Designing a minibinder against ribosomal silencing factor RsfS

The starting design is an 83-residue helical minibinder set against the bacterial protein RsfS.

Target: MDSKEKALKTAEFLHDKKAQDIKILELKELTIITDYFVICSAESTTQVKALAEYLQETMQQEGYKLYGIEGFSHAHWVLMDYGDVIVHIFLEETRRYYDLERLWLDAPRIQIEKITSDKSRAVYR

Starting design: MDKEEAEKLLEELKEALKNGDYDKIFEVMKKAHPLVKKYYKDSDDEYAKEFIKFAESSLKRKRYLKVMLIILFAALLGIIKKQ

The two are predicted to dock like this:
Amino acid sequence: MDSKEKALKTAEFLHDKKAQDIKILELKELTIITDYFVICSAESTTQVKALAEYLQETMQQEGYKLYGIEGFSHAHWVLMDYGDVIVHIFLEETRRYYDLERLWLDAPRIQIEKITSDKSRAVYR
Amino acid sequence: MDKEEAEKLLEELKEALKNGDYDKIFEVMKKAHPLVKKYYKDSDDEYAKEFIKFAESSLKRKRYLKVMLIILFAALLGIIKKQ
């Protein structure tokens, strides 16, 4: 299974469910933690939970295994571990507080602008 | 712990993870864990209190290194942000 395809698929599903400010960080060459982070924002804990539930359902339908989920009940930060892809669904304020993205400022960002018009392709790598 | 110390631990951890140096990864984690725990336990900041709940809930499950490392990174970033 191509980890980049999995990362793009998670971003696509989050976008379909109206997640905000979706970022895909390519970590393959930078750390042994995982291949990709997919990070997004929500405006309320209700939306965070809805995004997590939707992603879990759609990813299961696609046959992807969820290895773990952290933080769902409080829904300020939900971490969903799909192995070589880790998805972070943040309440907007919590995302700004931790600024997890700055850990890997040197990580390539995959632009997702074409997700809205061409779900089979990333905009740029 | 202060901003400079948190930044140093964070960079050591990033470098160890980039190199796949498990001895160094565990050395940094062992050094950082009590300092981070003390900082958040003594803090009256709302985000610090919520972070402790998140981290403790995760500790009640079987832990794998990946999640522990991400939690530690978030903790160090929170310390840096506060200062």

The binder's fourth helix lies across a hydrophobic strand surface of the target and reaches a neighboring helix. Its first helix meets the target's Ile32 and Leu103, and its third runs past the target's Glu70 and Tyr97. All structures and outcomes here are computational estimates, and none has been measured.

Each trial alters the template, the best design so far. Substitutions are always in the binder, and the contact partners named belong to the target.

Trial 1. What do L17V, Y22T and F73S do together? Leu17 (first helix) and Tyr22 (second) rest against Ile32, while Phe73 (fourth) covers Ile33, Leu103 and Trp104.

Prediction: Binding is far weaker, and the model finds no reliable placement. Shrinking these side chains together probably strips too much hydrophobic surface.

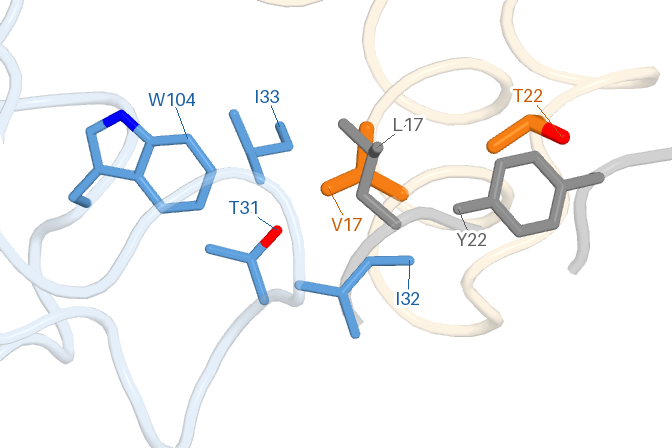
L17V and Y22T near target Ile32 and Ile33, with old side chains gray, new ones orange and target residues blue. Only one of the repeated predictions is pictured each time, with dashes for its possible hydrogen bonds; the discussion ignores those that don't recur across predictions.

Trial 2. Does L69Q matter, given that Leu69, in the fourth helix, has no lasting target contact?

Prediction: The variant scores far below the template. Gln69 only grazes Ile33, and the binder's Tyr47 and Phe51 lose their packing. The leucine may support the binder's own fold.

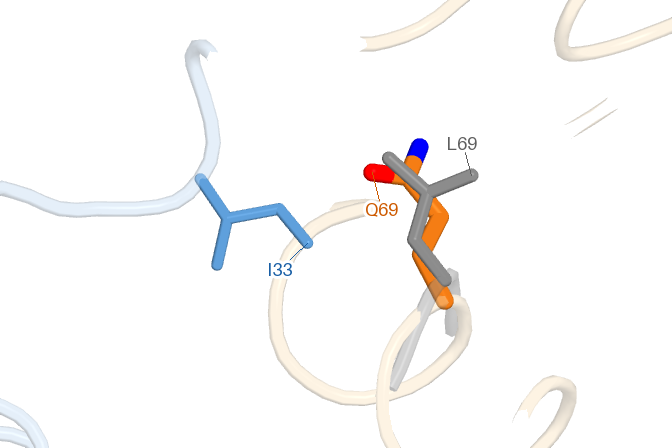
L69Q beside target Ile33.

Trial 3. How do L10Q, D45P and L77A fare? Leu10 (first helix) touches Leu103, the loop residue Asp45 brushes Tyr97, and Leu77 (fourth helix) nestles against Leu100, Arg102 and Leu103.

Prediction: The design is much less likely to bind, by the model, and has no dependable pose. Lost cover over the target's Leu103 is plausible, though the proline could also contribute.

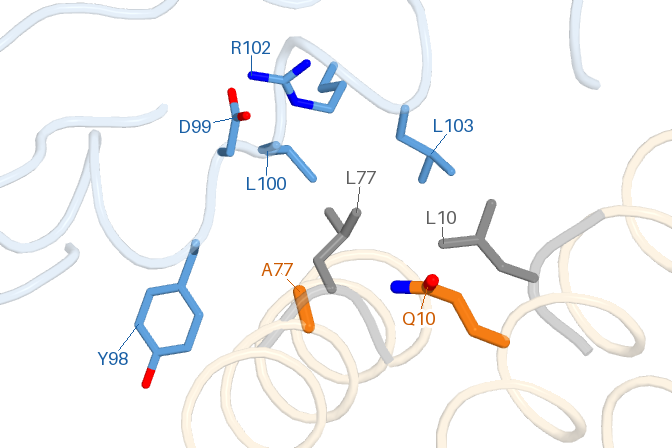
L77A and L10Q with target Leu100, Arg102 and Leu103.

Trial 4. What follows from F54W, Y64D and I80Y? Phe54 (third helix) lies against Glu70, Gly71 and Trp77, the loop residue Tyr64 hydrogen-bonds to Asp81, and Ile80 (fourth helix) skims Arg102.

Prediction: The score is about level, and the template stays. Trp54 and Asp64 make no stable contact, while Tyr80 leans on Arg102 and the binder's Lys14 pairs with Asp106. Gains and losses may cancel.

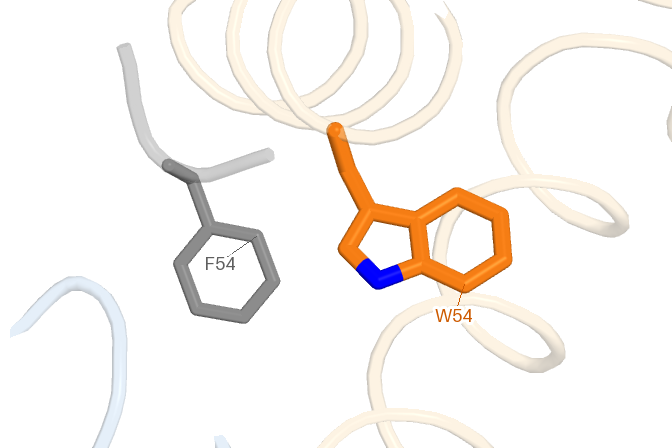
F54W, with the old binder overlaid on the new pose.

Trial 5. What about F73L alone, replacing the ring that covers Ile33, Leu103 and Trp104?

Prediction: The effect is positive, and this becomes the template. Leu73 keeps Leu103 and Trp104, and the binder's Tyr64 and Lys81 gain hydrogen bonds to the target backbone. A smaller nonpolar side chain may let the helix settle more comfortably.

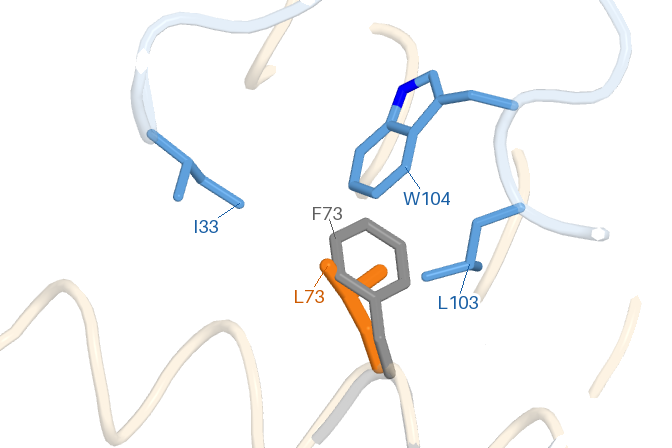
F73L among target Ile33, Leu103 and Trp104.

Trial 6. What happens with F54K, where the ring meets Glu70, Gly71 and Trp77?

Prediction: Binding is much weaker. Lys54 forms a salt bridge with Glu70 but leaves Trp77, and other contacts along the third helix shift. The charge pair apparently cannot replace the ring's packing in this setting.

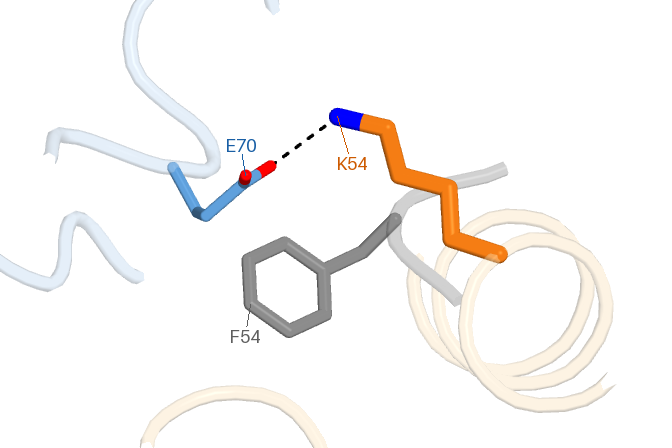
F54K near target Glu70, with the old binder overlaid on the new pose.

Trial 7. How does L10R affect the design, with Leu10 resting on Leu103?

Prediction: The effect is strongly negative, with no trustworthy pose. A charged side chain probably suits this hydrophobic spot poorly.

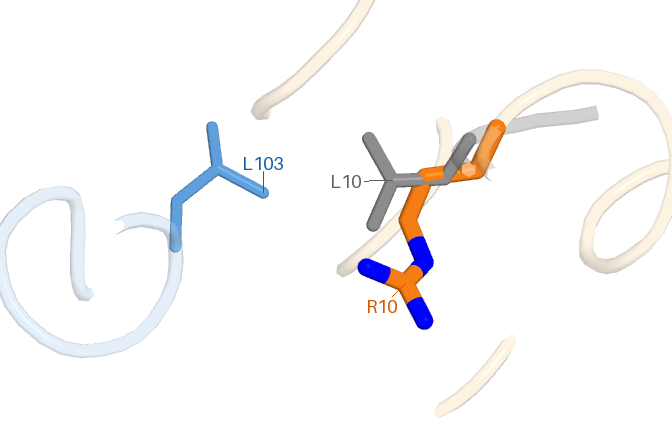
L10R beside target Leu103.

Trial 8. What does Y47Q do in the third helix, where Tyr47 touches Glu93, Thr94 and Tyr97?

Prediction: Binding is essentially unchanged, so the substitution is not kept. Gln47 sits by His74, His76 and Trp77 and hydrogen-bonds to the backbone there, while the binder's Glu50 loses His76. This looks like an even exchange.

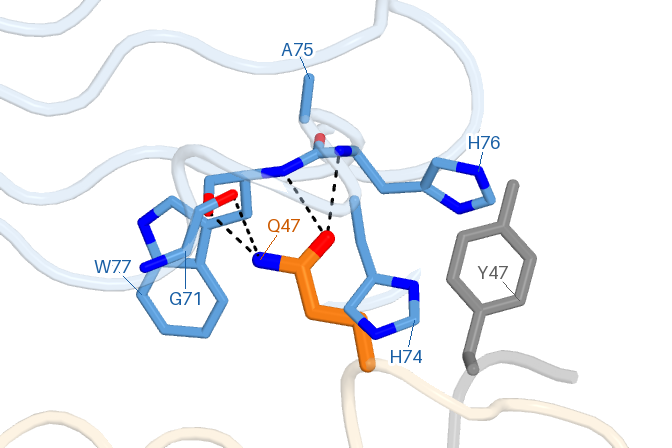
Y47Q near target His74, His76 and Trp77, with the old binder overlaid on the new pose.

Trial 9. How do L17K, F54L and L69A combine? Leu17 contacts Ile32 and Ile33, Phe54 meets Glu70, Gly71 and Trp77, and Leu69 grazes Ile33.

Prediction: They score far below the template and yield no credible placement. A lysine among isoleucines is a likely liability, but the other substitutions also remove hydrophobic bulk.

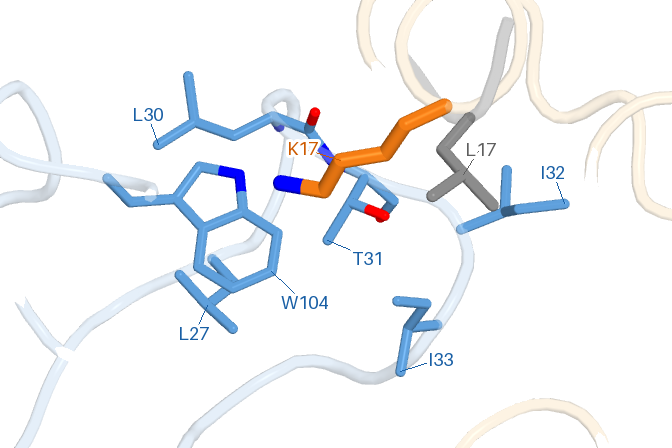
L17K near target Ile32 and Ile33, with the variant overlaid on the earlier pose.

Trial 10. What comes of F54K with I71K and G78V? Phe54 still meets Glu70, Gly71 and Trp77. In the fourth helix, Ile71 has no regular partner and Gly78 hardly reaches Tyr97.

Prediction: Binding is stronger, and all three enter the template. Both lysines form salt bridges with Glu70, Lys71 also stretches over Trp77 and Leu79, and Val78 fits against Tyr97 and Tyr98. Since F54K alone scored far lower, its companions seem to compensate, perhaps by supplying hydrophobic cover.

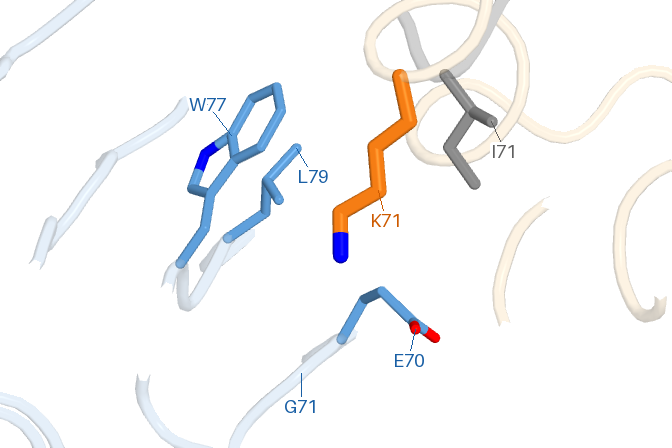
I71K with target Glu70, Trp77 and Leu79.

Trial 11. What is the effect of Y47F, K71V and L73F? Tyr47 now touches His74 and hydrogen-bonds to His76, Lys71 spans Glu70, Trp77 and Leu79, and Leu73 meets Leu103.

Prediction: The variant should bind far more weakly. Phe47 moves to Trp77 and Leu79, Val71 loses Glu70, and Phe73 adds Trp104. Lost polar contacts and the restored ring at 73 could each play a part.

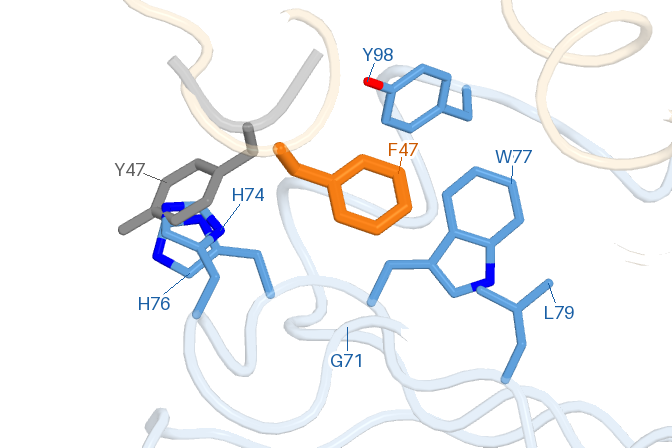
Y47F with target His74, His76, Trp77 and Leu79.

Trial 12. How does Y47Q fare on this template, with Tyr47 against His74 and His76?

Prediction: It scores above the template and is carried forward. Gln47 keeps both histidines and hydrogen-bonds to Tyr98. A slimmer polar side chain seems to suit this site, though the neutral result in trial 8 suggests that the benefit depends on its surroundings.

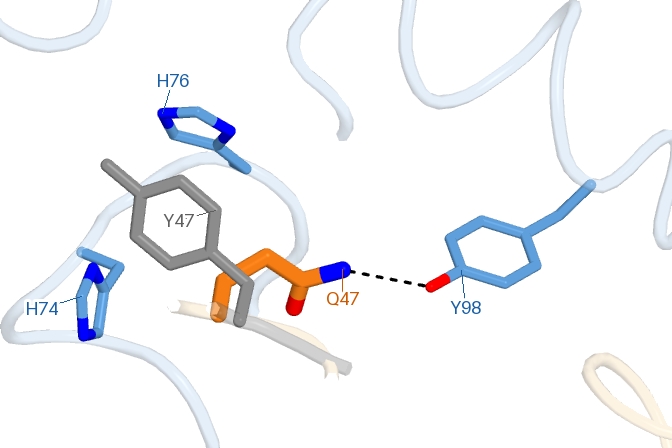
Y47Q with target His74, His76 and Tyr98.

Trial 13. What does Q47E do, given that Gln47 touches those histidines and bonds to Tyr98?

Prediction: There is little difference, and Gln47 stays. Glu47 keeps the histidines and hydrogen-bonds to His76 instead, suggesting that the bond to Tyr98 is replaceable.

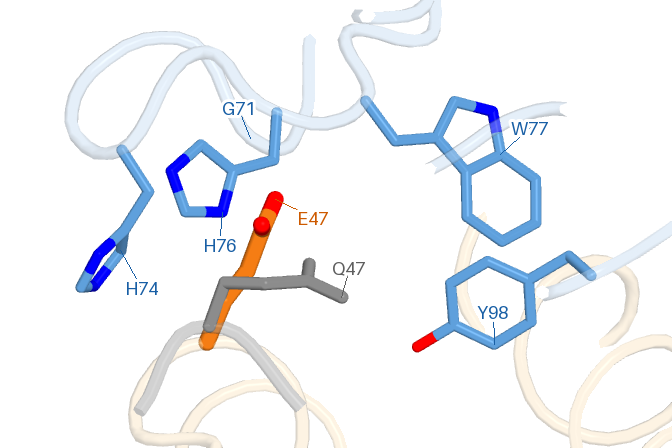
Q47E with target His74, His76 and Tyr98.

Trial 14. What about K14I, V67L and K82N? Lys14 (first helix) hydrogen-bonds to the Leu103 backbone. In the fourth helix, Val67 touches Glu70 and Leu79, and Lys82 lies along Tyr97.

Prediction: The design should bind more tightly and becomes the template. Ile14 presses against Leu103, Leu67 extends to Ile69, Asp81 and Ile86, and Asn82 largely leaves Tyr97. Broader nonpolar packing probably helps, although no substitution is tested alone.

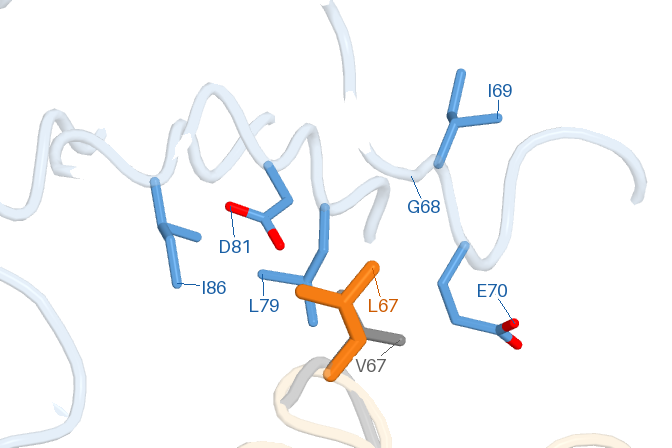
V67L with target Ile69, Glu70, Leu79, Asp81 and Ile86.

Trial 15. How do D45L, E50R and L73I perform? Asp45 brushes Tyr97 and Tyr98, Glu50 (third helix) hydrogen-bonds to His74, and Leu73 meets Leu103.

Prediction: The effect is large and negative. Leu45 and Arg50 find no lasting partner, Ile73 makes only glancing contact, and the binder's Gln47 leaves the histidines. Reversing the charge at 50 may loosen this polar edge.

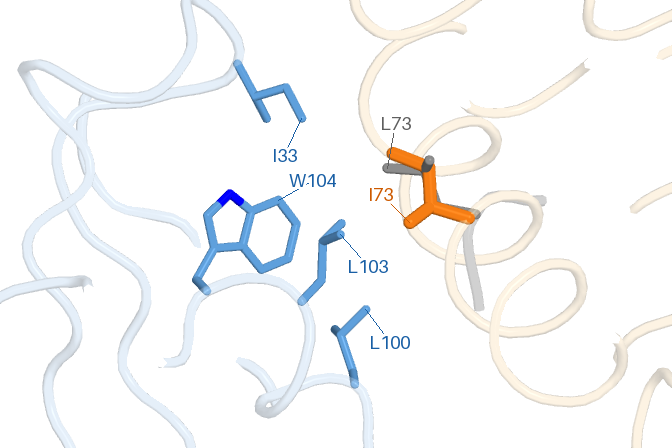
L73I with target Ile33, Leu100 and Leu103.

Trial 16. What results from I14F, Q47L and F51Y? Ile14 touches Leu103, Gln47 meets His74, His76 and Tyr98, and Phe51 (third helix) skims Glu70 and Tyr98.

Prediction: The model rates binding much less likely. Phe14 adds Trp104, but Leu47 only grazes Gly71, Tyr51 loses touch, and the binder's Glu50 releases His74. Again, detachment from the histidine loop may be responsible.

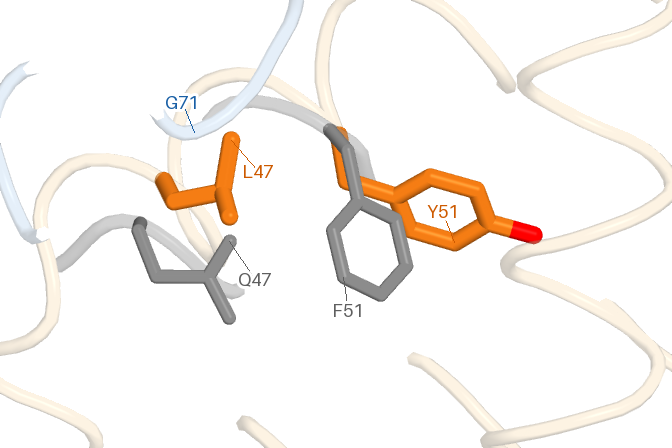
Q47L and F51Y near target Gly71, with the old binder overlaid on the new pose.

Trial 17. Does Y64F matter, now that Tyr64 has no consistent target contact?

Prediction: The score hardly moves, and the template stands. Phe64 also stays clear of the target, so the hydroxyl appears dispensable.

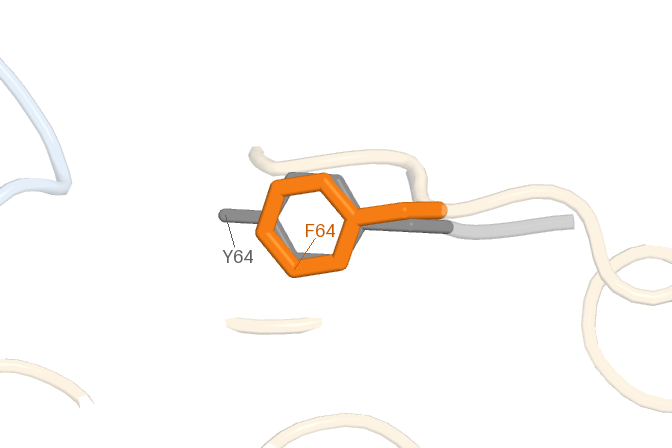
L73's neighbor-free loop site aside, the view shows Y64F with no target residue close enough to draw.

Trial 18. What happens with L73A, where Leu73 rests on Leu103?

Prediction: Binding is about the same, and Leu73 stays. Ala73 still reaches Leu103, and the binder's Ile14 and Leu69 pick up Trp104 and Ile33, although its Leu77 loses Arg102. Neighbors seem able to make up for the missing bulk.

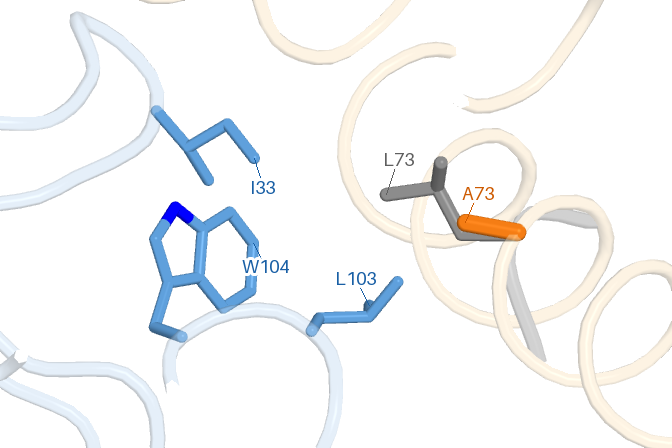
L73A among target Ile33, Leu103 and Trp104.

Trial 19. What do Y40V, K66I and N82Y do? Tyr40 (second helix) hydrogen-bonds to Tyr97, Lys66 (fourth) pairs with Asp81 and bonds to the Gly83 backbone, and Asn82 brushes Tyr97.

Prediction: The variant scores far below the template. Val40 and Tyr82 make only faint contact, and Ile66 turns to Ile33. The binder's Arg63 takes over Asp81 and Gly83, but its Ile14, Leu17 and Gln47 lose contacts, suggesting a wider disturbance.

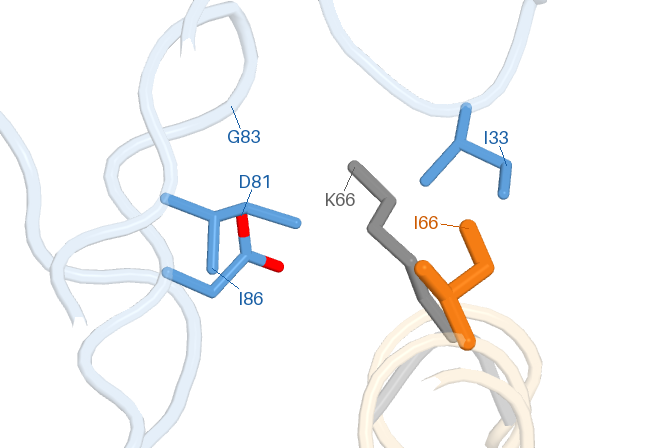
K66I with target Ile33, Asp81, Gly83 and Ile86.

The best design comes from trial 14 and carries K14I, Y47Q, F54K, V67L, I71K, F73L, G78V and K82N. Its predicted binding is far stronger than the starting design's, with a confidently modelled interface.

Final design: MDKEEAEKLLEELIEALKNGDYDKIFEVMKKAHPLVKKYYKDSDDEQAKEFIKKAESSLKRKRYLKLMLIKLLAALLVIIKNQ

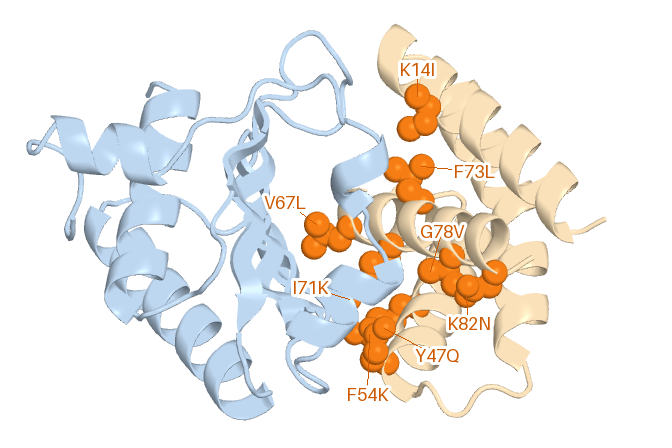
The final complex, with the target pale blue, the binder pale orange and side chains that differ from the start as orange spheres.

The predictions favor a hydrophobic center. The binder's Leu67 and Ile70 cover the target's strand surface around Leu79 and Ile86, and its Ala74 and Val78 meet Tyr98. Nonpolar side chains at binder positions 10, 14, 73 and 77 surround the target's Leu103, with leucine or alanine sufficient at 73. The binder's Leu17, Tyr22 and Ile25 hold the target's Ile32 loop.

At the rim, the predictions favor polar partners: binder Lys54 and Lys71 by the target's Glu70, Lys66 at Asp81, Tyr40 at Tyr97, and Glu50 with glutamine or glutamate at 47 by the histidine loop. Many of these preferences rest on contacts or grouped substitutions. The clearest things to avoid are arginine at binder position 10, glutamine at 69, and trading the ring at 54 for lysine without supporting changes nearby.